The starting design was a 64-residue helical minibinder that laid its second and third helices against the target, a tyrosine-specific protein phosphatase domain-containing protein from Bacillota. All structures and binding outcomes here came from prediction, and none was measured.

Target, possibly one domain of the full protein: MKRVLVKSIHGAFDYVMKHYYPYGIAAEAAEQGALTDTYAVISIQDSHTGGFGVTFAENQFCKGVLTLYFDDIVTEVDGAVLFDDDMAESIINFIELHKTKVDTLLVHCYAGQSRSRAVGAFAVEMLGGDNRKYFEEGAPNQYIYDVLESAWVRRQLGKIEF

Starting binder: NEMEEWIDEMVNEMGSEMSDLEKQGFKQQFLENYKLSKKGKIKVSEEELKENLKELLRSYIESL

A model of the two together, with the target as the first chain:
């Protein structure tokens, strides 16, 4: 996996349609033997509205889609969904499954500044990269990041056998 | 069904400047993703959903 991209829903759709959908630059490059970039998507939908009405689909370039429904909150709110350990485990499993299979991890939410930025920052760290920039110029949801980190640490501790 | 027909007409009308292949790509993405989203118990009204799909397509066209 060569890159993690964090986008709004609009930016993610724009990126995919321009770079990967069969009728863009990627389709022409693939015929010439130049295209090597494949991707997987973590699609974060607003749960309180029932989502955006759209997500992403697998194809010859998109090797997997994980669609999750949780809101940009840090404590329980009536009518909304708080990020939890099951969602964190799903994200970790998805990243592990695709890290050797695709070049790009595309993570989005509505605005691309809070939920997806937290998940993206976690993904970079999980993959052994430096995620400091995600905290310097954005507003990643710290609660979501902390839940992901806790799940990841517990998984690493479970691998330590004495 | 009714949503499939609406998507087809909306993409054709709003995307008149797009190639046939681009239009087919949006129709396929919107329909498949709508079907998957329904499994997630959509709470948004059909009118709000339609506005969201229009905004996604409009944003793409404006970025061209």
């Amino acid at each position: 996996m060569k890159r993690v991209l964090v986008k709004s829903i609009h930016g993610a759709f724009d990126y995919v349609m321009k770079h990967y959908y069969p009728y863009g630059i990627a389709a022409e490059a693939a015929e010439q033997g130049a295209l090597t970039d494949t991707y997987a998507v973590i699609s974060i939908q607003d749960s309180h509205t029932g989502g955006f009405g759209v997500t992403f689909a697998e194809n010859q370039f998109c090797k997997g889609v994980l669609t999750l429904y949780f809101d940009d909150i840090v404590t329980e709110v009536d009518g909304a969904v708080l990020f939890d350990d099951d969602m964190a485990e799903s994200i970790i499993n998805f990243i592990e499954l695709h890290k050797t299979k695709v070049d790009t991890l595309l993570v989005h939410c509505y605005a691309g500044q809070s939920r997806s930025r937290a998940v993206g920052a976690f993904a970079v760290e999980m993959l052994g990269g430096d995620n400091r920039k995600y905290f310097e110029e954005g507003a990643p949801n710290q609660y979501i990041y902390d839940v992901l980190e806790s799940a990841w640490v517990r998984r690493q501790l479970g691998k330590i056998e004495f | 069904n009714e949503m499939e027909e609406w998507i087809d007409e909306m993409v054709n009308e709003m995307g008149s400047e797009m190639s046939d292949l681009e239009k087919q790509g949006f129709k396929q993405q919107f329909l498949e993703n709508y079907k998957l989203s329904k499994k997630g118990k959509i709470k948004v009204s059909e009118e709000e959903l339609k506005e969201n799909l229009k905004e996604l397509l409009r944003s793409y066209i404006e970025s061209l």

On binder helix 2, Phe26, Gln29 and Phe30 gathered around target Phe13. On helix 3, Leu53 and Leu56 rested on target Val54, while Tyr60 and Ser63 met target Asp14 and Lys18. The loop between these helices passed target Gly50. Each mutant was built on and compared with the best design so far, called the reference.

## Mutant 1: Phe26→Leu

Binder Phe26 lay against target Phe13 and Met17. With Phe26→Leu, predicted binding suffered. No reliable bound arrangement emerged, perhaps because leucine, though hydrophobic, cannot cover those side chains as a broad ring can. The starting design remained the reference.

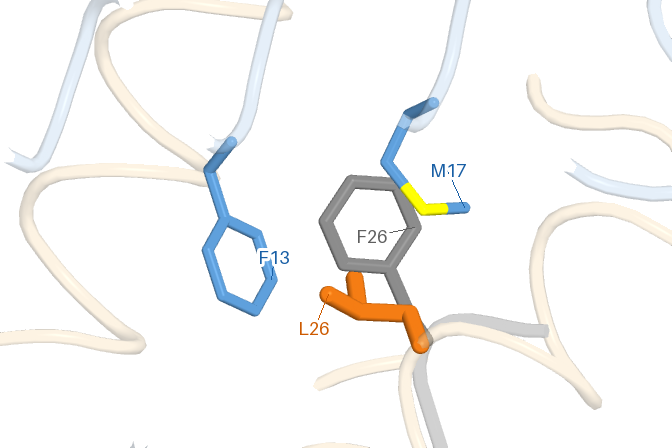
Phe26→Leu overlaid on the reference pose, with the old side chain gray, the new one orange, and target Phe13 and Met17 blue. The close-ups each come from a single predicted structure, whose polar contacts are dashed; the text counts only contacts that most of the models share.

## Mutant 2: Glu22→Leu/Leu53→Val

Binder Glu22, on helix 2, grazed target Met17 and Tyr23, while Leu53 sat on target Val54. With both edits applied, binding was predicted to be reduced. The binder could not be placed with confidence. Valine may have been too short to reach its partner, but either edit could have been responsible.

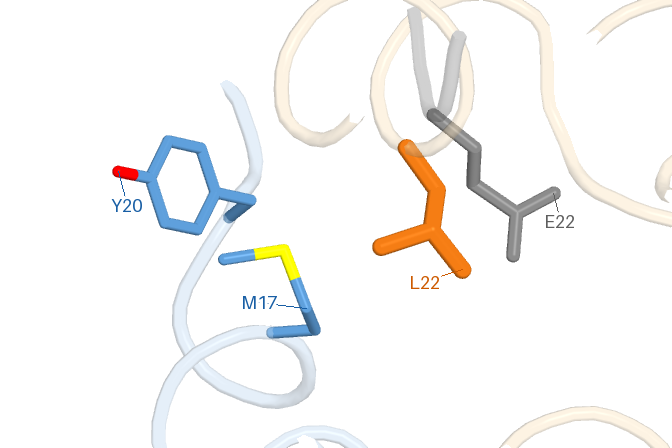
Glu22→Leu beside target Met17 and Tyr20.

## Mutant 3: Asn52→Asp/Leu56→Lys

On helix 3, Asn52 brushed target Phe52, and Leu56 pressed against target His10 and Val54. This variant showed weaker predicted binding, and its docking was uncertain. Burying a charged lysine in place of leucine is a plausible cost, although the new aspartate may also have mattered.

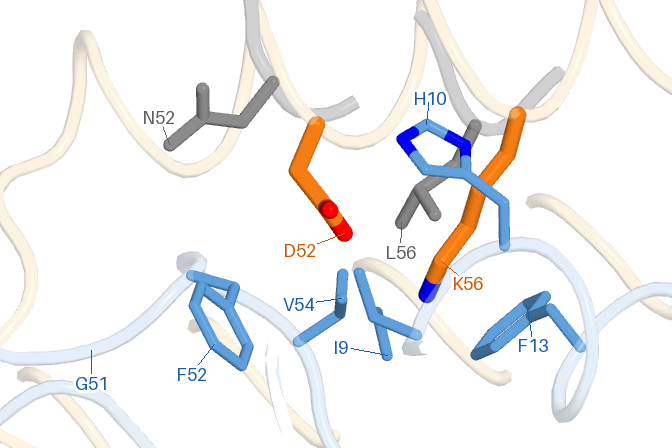
Asn52→Asp/Leu56→Lys overlaid on the reference pose, near target His10, Phe13, Phe52 and Val54.

## Mutant 4: Glu22→Trp/Leu53→Gly

These edits enlarged the binder residue bordering target Met17 and Tyr23 and removed the side chain resting on target Val54. When they were introduced, the prediction was looser binding, with no well-defined complex. Glycine offers little packing and tends to destabilize helices, but its effect could not be separated from the tryptophan's.

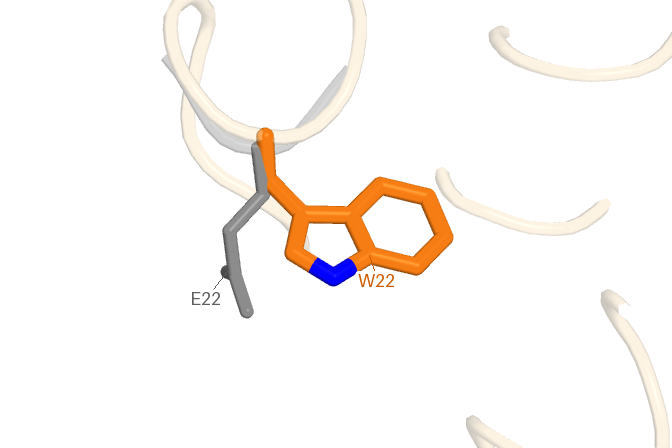
Glu22→Trp overlaid on the reference pose, with no target residue near enough to draw.

## Mutant 5: Lys43→Arg/Val44→Ile

In the binder loop, Lys43 leaned on target Gly50, and Val44 skimmed target Thr49 through Gly51. Predicted binding was essentially unaffected, so the edits were not kept. Arg43 formed a backbone-to-backbone hydrogen bond with target Thr49, Ile44 packed against that same residue, and binder Ser37 bonded to the backbone of target Gly53. These conservative edits apparently exchanged contacts of similar worth.

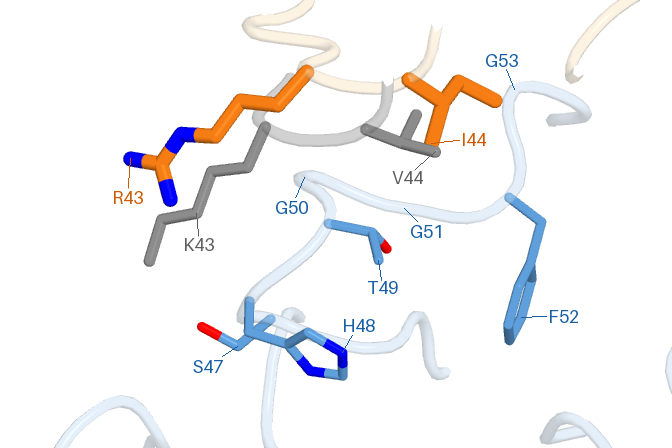
Lys43→Arg/Val44→Ile along the target loop from Ser47 to Gly53.

## Mutant 6: Lys43→Leu/Leu56→Gln

Binder Lys43 contacted target Gly50, and Leu56 spanned target His10 and Val54. With this pair applied, computed binding was reduced, and no trustworthy pose resulted. As in mutant 3, a polar residue had replaced Leu56, suggesting a need for hydrophobic packing there, though neither mutant isolated that position.

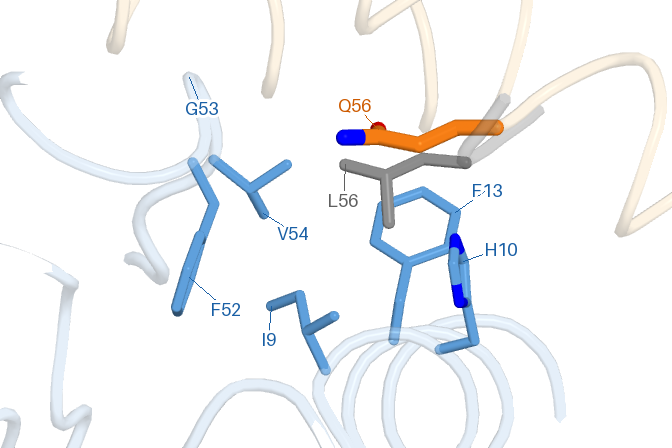
Leu56→Gln among target Ile9, His10, Phe13, Phe52 and Val54.

## Mutant 7: Leu21→Ile/Asn33→Tyr

On helix 2, Leu21 just reached target Tyr23, while Asn33 lay on target Val54 and hydrogen-bonded to the backbone of target Thr55. The variant showed reduced binding in the prediction, leaving its placement unresolved. Tyrosine was probably too long to reproduce that hydrogen bond, and the β-branched isoleucine may also have suited the helix less well.

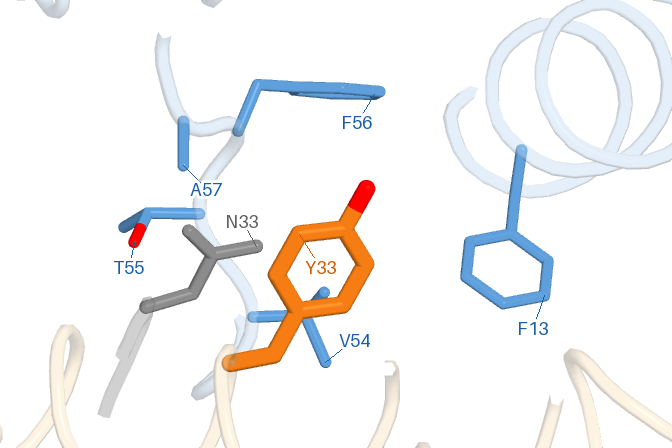
Asn33→Tyr near target Phe13 and Val54 through Ala57.

## Mutant 8: Lys41→Arg

Lys41, in the binder loop, had only glancing contact with target Gly50. On introducing arginine, modelled binding held steady. The backbone of Arg41 hydrogen-bonded to target Tyr69, but a charge-preserving swap at the rim seemingly added too little to displace the reference.

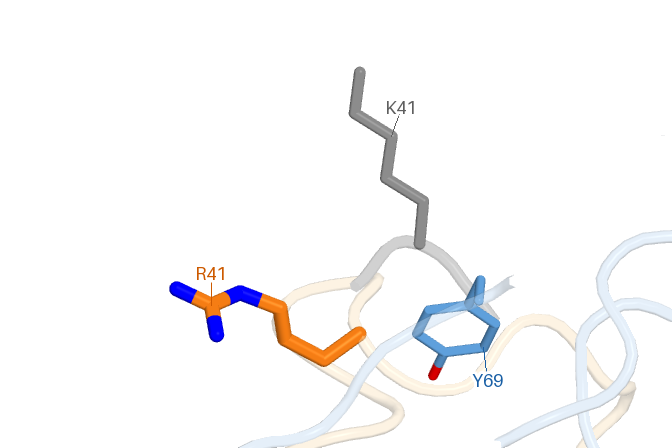
Lys41→Arg beside target Tyr69, with the reference binder overlaid on the new pose.

## Mutant 9: Tyr34→Phe/Ser37→Asn

Neither of these helix 2 residues touched the target consistently. Predicted binding was about the same after the edits. The replacements also made no lasting contact, which may explain the tolerance. Elsewhere, binder Gln29 left target Tyr21, Glu55 left target His10, and the Ser63 backbone lost its bond to target Lys18, all without evident cost.

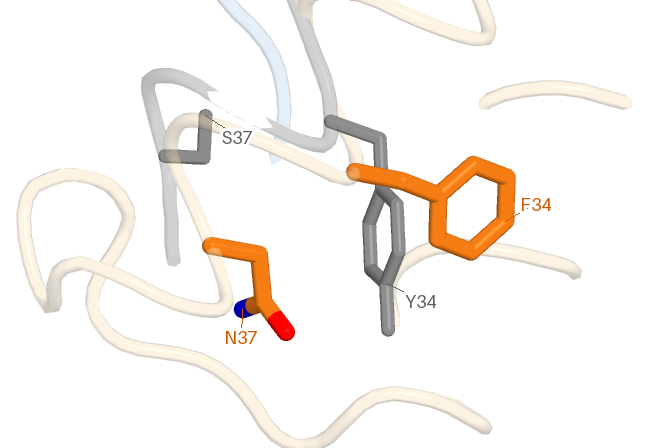
Tyr34→Phe/Ser37→Asn with the reference binder overlaid on the new pose and no target residue in drawing range.

## Mutant 10: Gly25→Tyr/Ile42→Tyr

Gly25 on helix 2 lightly touched target Met17 and Tyr21, and Ile42 in the loop brushed target Gly50. With both tyrosines in place, expected binding was reduced. There was no dependable complex to inspect, but one or both rings may have crowded the interface.

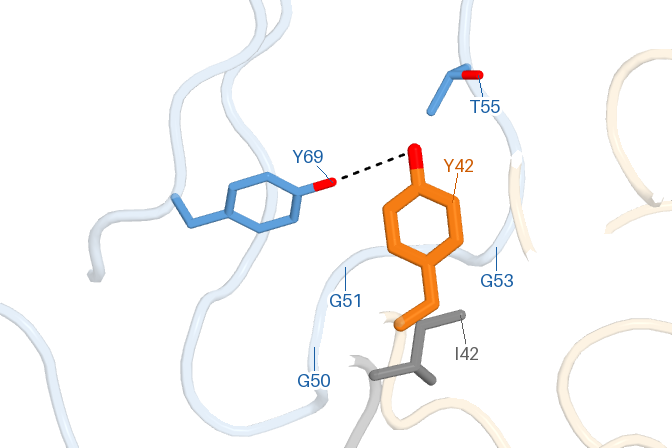
Ile42→Tyr near target Gly50, Gly53, Thr55 and Tyr69.

## Mutant 11: Glu55→Trp/Ser63→Glu

On helix 3, Glu55 rested on target His10, and Ser63 hydrogen-bonded to target Asp14 and Lys18. This variant showed roughly unchanged predicted binding and was not kept. Trp55 covered target His10 and Tyr110, and binder Ser59 gained a hydrogen bond to that histidine. However, binder Leu56 lost contact with it and Glu63 disengaged from the target, so gains and losses may have cancelled.

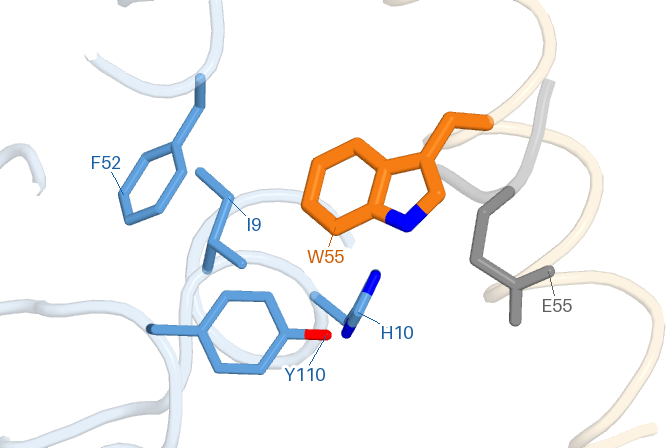
Glu55→Trp with target Ile9, His10, Phe52 and Tyr110.

## Mutant 12: Phe26→Tyr/Ser63→Arg

Binder Phe26 covered target Phe13 and Met17, while Ser63 bonded to target Asp14 and Lys18. Introducing these edits gave looser predicted binding and no convincing pose. The tyrosine hydroxyl may have been unwelcome in a nonpolar contact, or arginine may have fitted poorly beside the target's lysine.

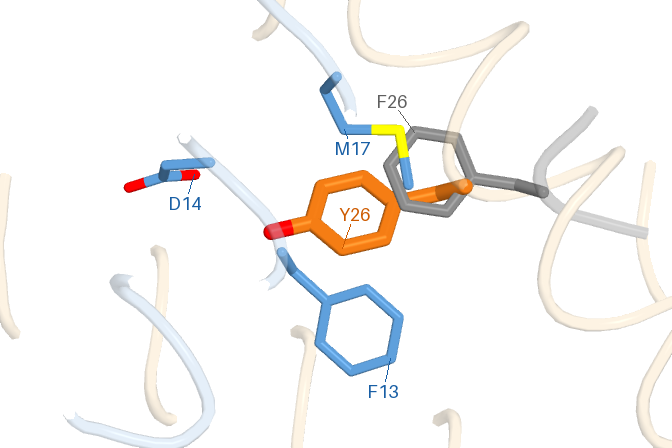
Phe26→Tyr beside target Phe13, Asp14 and Met17.

## Mutant 13: Glu22→Phe

Binder Glu22, at the fringe of target Met17 and Tyr23, was changed alone here. Predicted binding suffered, and the binder's position became uncertain. The glutamate's faint contacts did not explain this. Still, mutants 2 and 4 also carried hydrophobic residues here, so their losses could not simply be blamed on replacing Leu53.

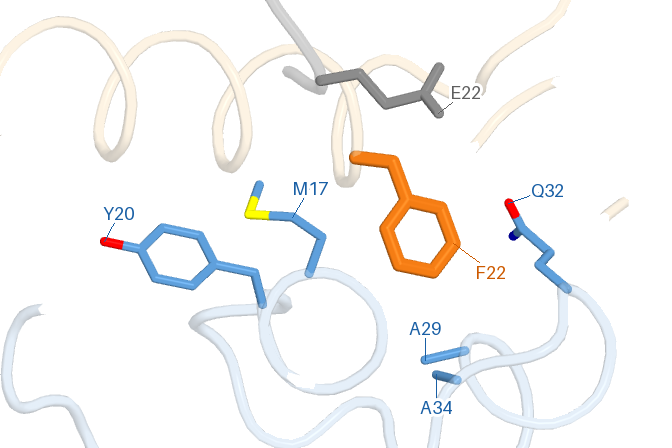
Glu22→Phe with target Met17, Tyr20, Ala29, Gln32 and Ala34.

## Mutant 14: Leu21→Met/Lys43→Thr

Binder Leu21 grazed target Tyr23, and Lys43 lay against target Gly50. With these edits applied, computed binding was maintained, and the reference stood. Met21 made no persistent contact, while Thr43 hydrogen-bonded to the backbone of target Gly50, plausibly making up for the lysine's packing.

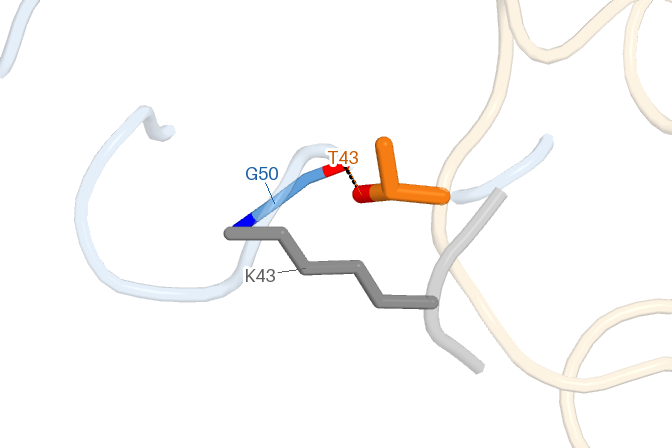
Lys43→Thr at target Gly50, with the reference binder overlaid on the new pose.

## Mutant 15: Glu55→His/Ser63→Trp

Binder Glu55 touched target His10, and Ser63 bonded to target Asp14 and Lys18. The variant showed poorer modelled binding, without a credible docked structure. Mutant 11 had tolerated losing both original side chains, so the trouble probably lay in what replaced them, perhaps the bulk of tryptophan.

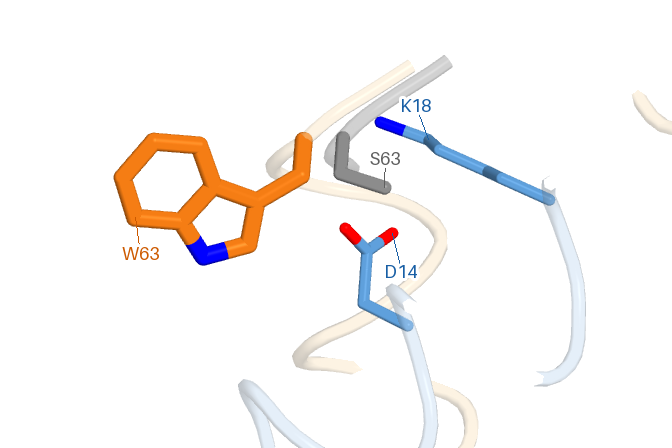
Ser63→Trp beside target Asp14 and Lys18.

## Mutant 16: Leu36→Gln/Ile42→Gly

Leu36 on helix 2 sat against target Thr55, and Ile42 skimmed target Gly50. When both were replaced, predicted binding stayed level. Gln36 only brushed target Thr55, Gly42 lightly met target Gly50 and Tyr69, and binder Gln29 lost target Tyr21. Neither hydrophobic side chain seemed essential to the starting design, which was still the reference.

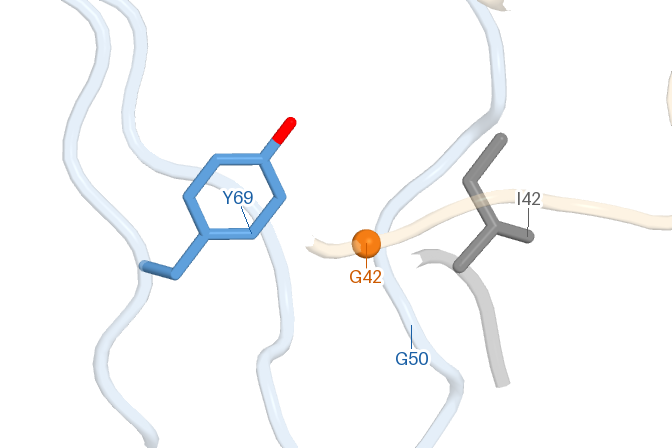
Ile42→Gly near target Gly50 and Tyr69.

## Mutant 17: Gln29→Phe

Gln29, on helix 2, lay against target Phe13 and Tyr21. With Gln29→Phe, predicted binding improved greatly, and this mutant became the reference.

Phe29 kept both partners and added target Val16, Met17, Val54 and Phe56, bridging a target helix and the neighbouring loop. The likely reason is that polar glutamine had left a hydrophobic pocket poorly filled, whereas the ring could bury nonpolar surface without stranding an amide away from water. Binder Gln24 and Gln28 also reached target Pro22, with Gln28 touching target Tyr21 too. Helix 3 gave up the contacts of Glu55 with target His10, Tyr60 with target Met17, and Ser63 with target Asp14, apparently a small price.

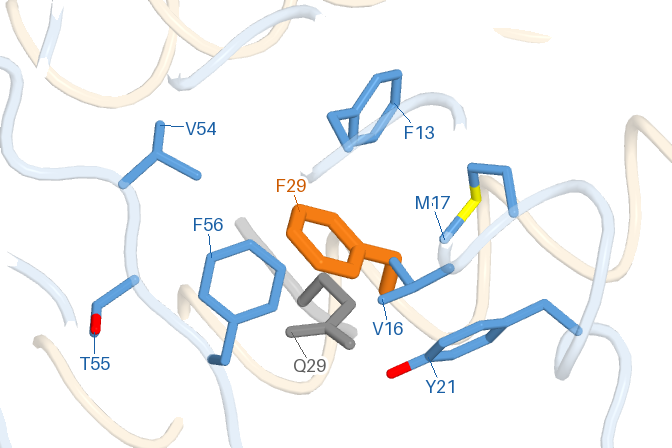
Gln29→Phe among target Phe13, Val16, Met17, Tyr21, Val54 and Phe56.

## Mutant 18: Lys43→Arg

In the new reference, binder Lys43 rested on target Tyr69. With arginine there, binding was predicted to be reduced, so the reference stayed as it was. Arg43 touched both target Gly50 and Tyr69, but binder Glu32, Leu36 and Leu49 lost their packing against target Tyr21, Ala57 and Val54, respectively. The local gain may have come with poorer seating of the helices.

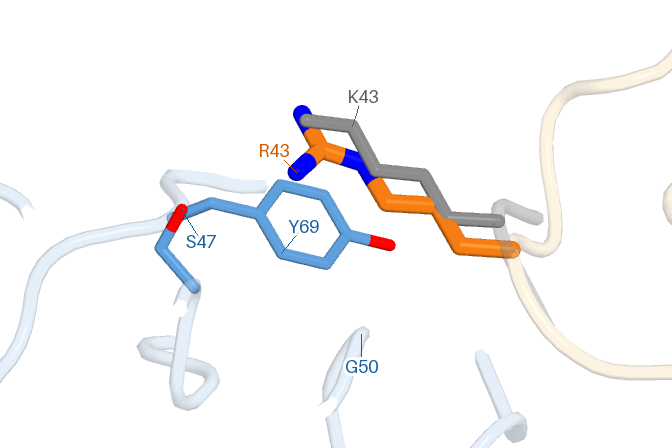
Lys43→Arg with target Ser47, Gly50 and Tyr69.

## Mutant 19: Lys43→Arg/Leu64→Gln

The same edit beside target Tyr69 was paired with one at the binder's C-terminal Leu64, which had no regular target contact. This variant showed improved predicted binding, and both edits were carried forward. Arg43 again met target Gly50 and Tyr69, this time without the losses elsewhere, while Gln64 grazed target Asp14 and Lys18.

Only Leu64→Gln separated this mutant from the previous one, so it made the difference when Arg43 was present. A polar terminus may suit those charged neighbours better, though such light contact did not fully explain the gain.

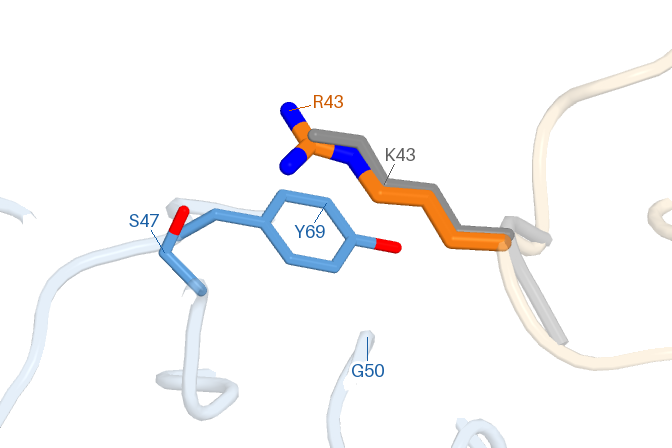
Lys43→Arg in the double mutant, with target Ser47, Gly50 and Tyr69.

## The best design and what the target favors

Mutant 19 was the best overall, carrying Gln29→Phe/Lys43→Arg/Leu64→Gln. It had a confidently modelled interface and was predicted to bind far better than the start.

Final binder: NEMEEWIDEMVNEMGSEMSDLEKQGFKQFFLENYKLSKKGKIRVSEEELKENLKELLRSYIESQ

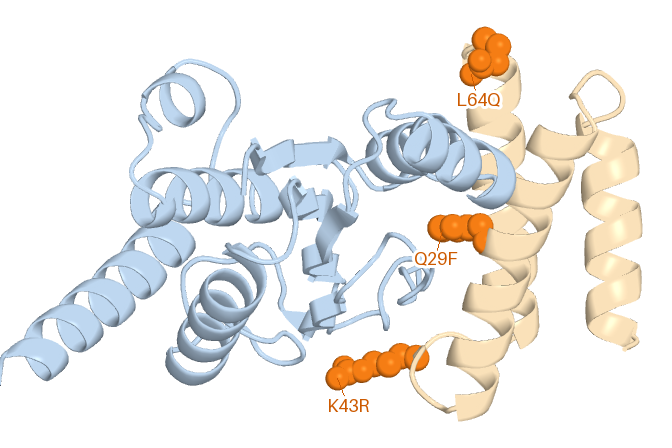
The final complex, with the target pale blue, the binder pale orange, and side chains that differ from the start as orange spheres.

Above all, the predictions favored hydrophobic coverage of target Phe13, Met17 and Val54. The clearest preference was for phenylalanine over glutamine at binder position 29, flanked by Phe26, where leucine fell short, and the untested Phe30. On helix 3, Leu49, Leu53 and Leu56 converged on target Val54, and Tyr60 lay over target Phe13, Asp14 and Lys18. Around this core, binder Asn33 and Asn52 hydrogen-bonded to the target backbone, Glu32 to target Tyr21, Tyr23 and Asn59, and Glu55 to target His10.

The predictions disfavored a hydrophobic replacement for binder Glu22. On the weaker evidence of paired edits, they also argued against polar residues at 56, smaller ones at 53, and bulky ones at 25, 33, 42 or 63. The binder loop tolerated several other substitutions, but context mattered: Arg43 was favored only alongside a polar Gln64, with the helices' packing against the target intact.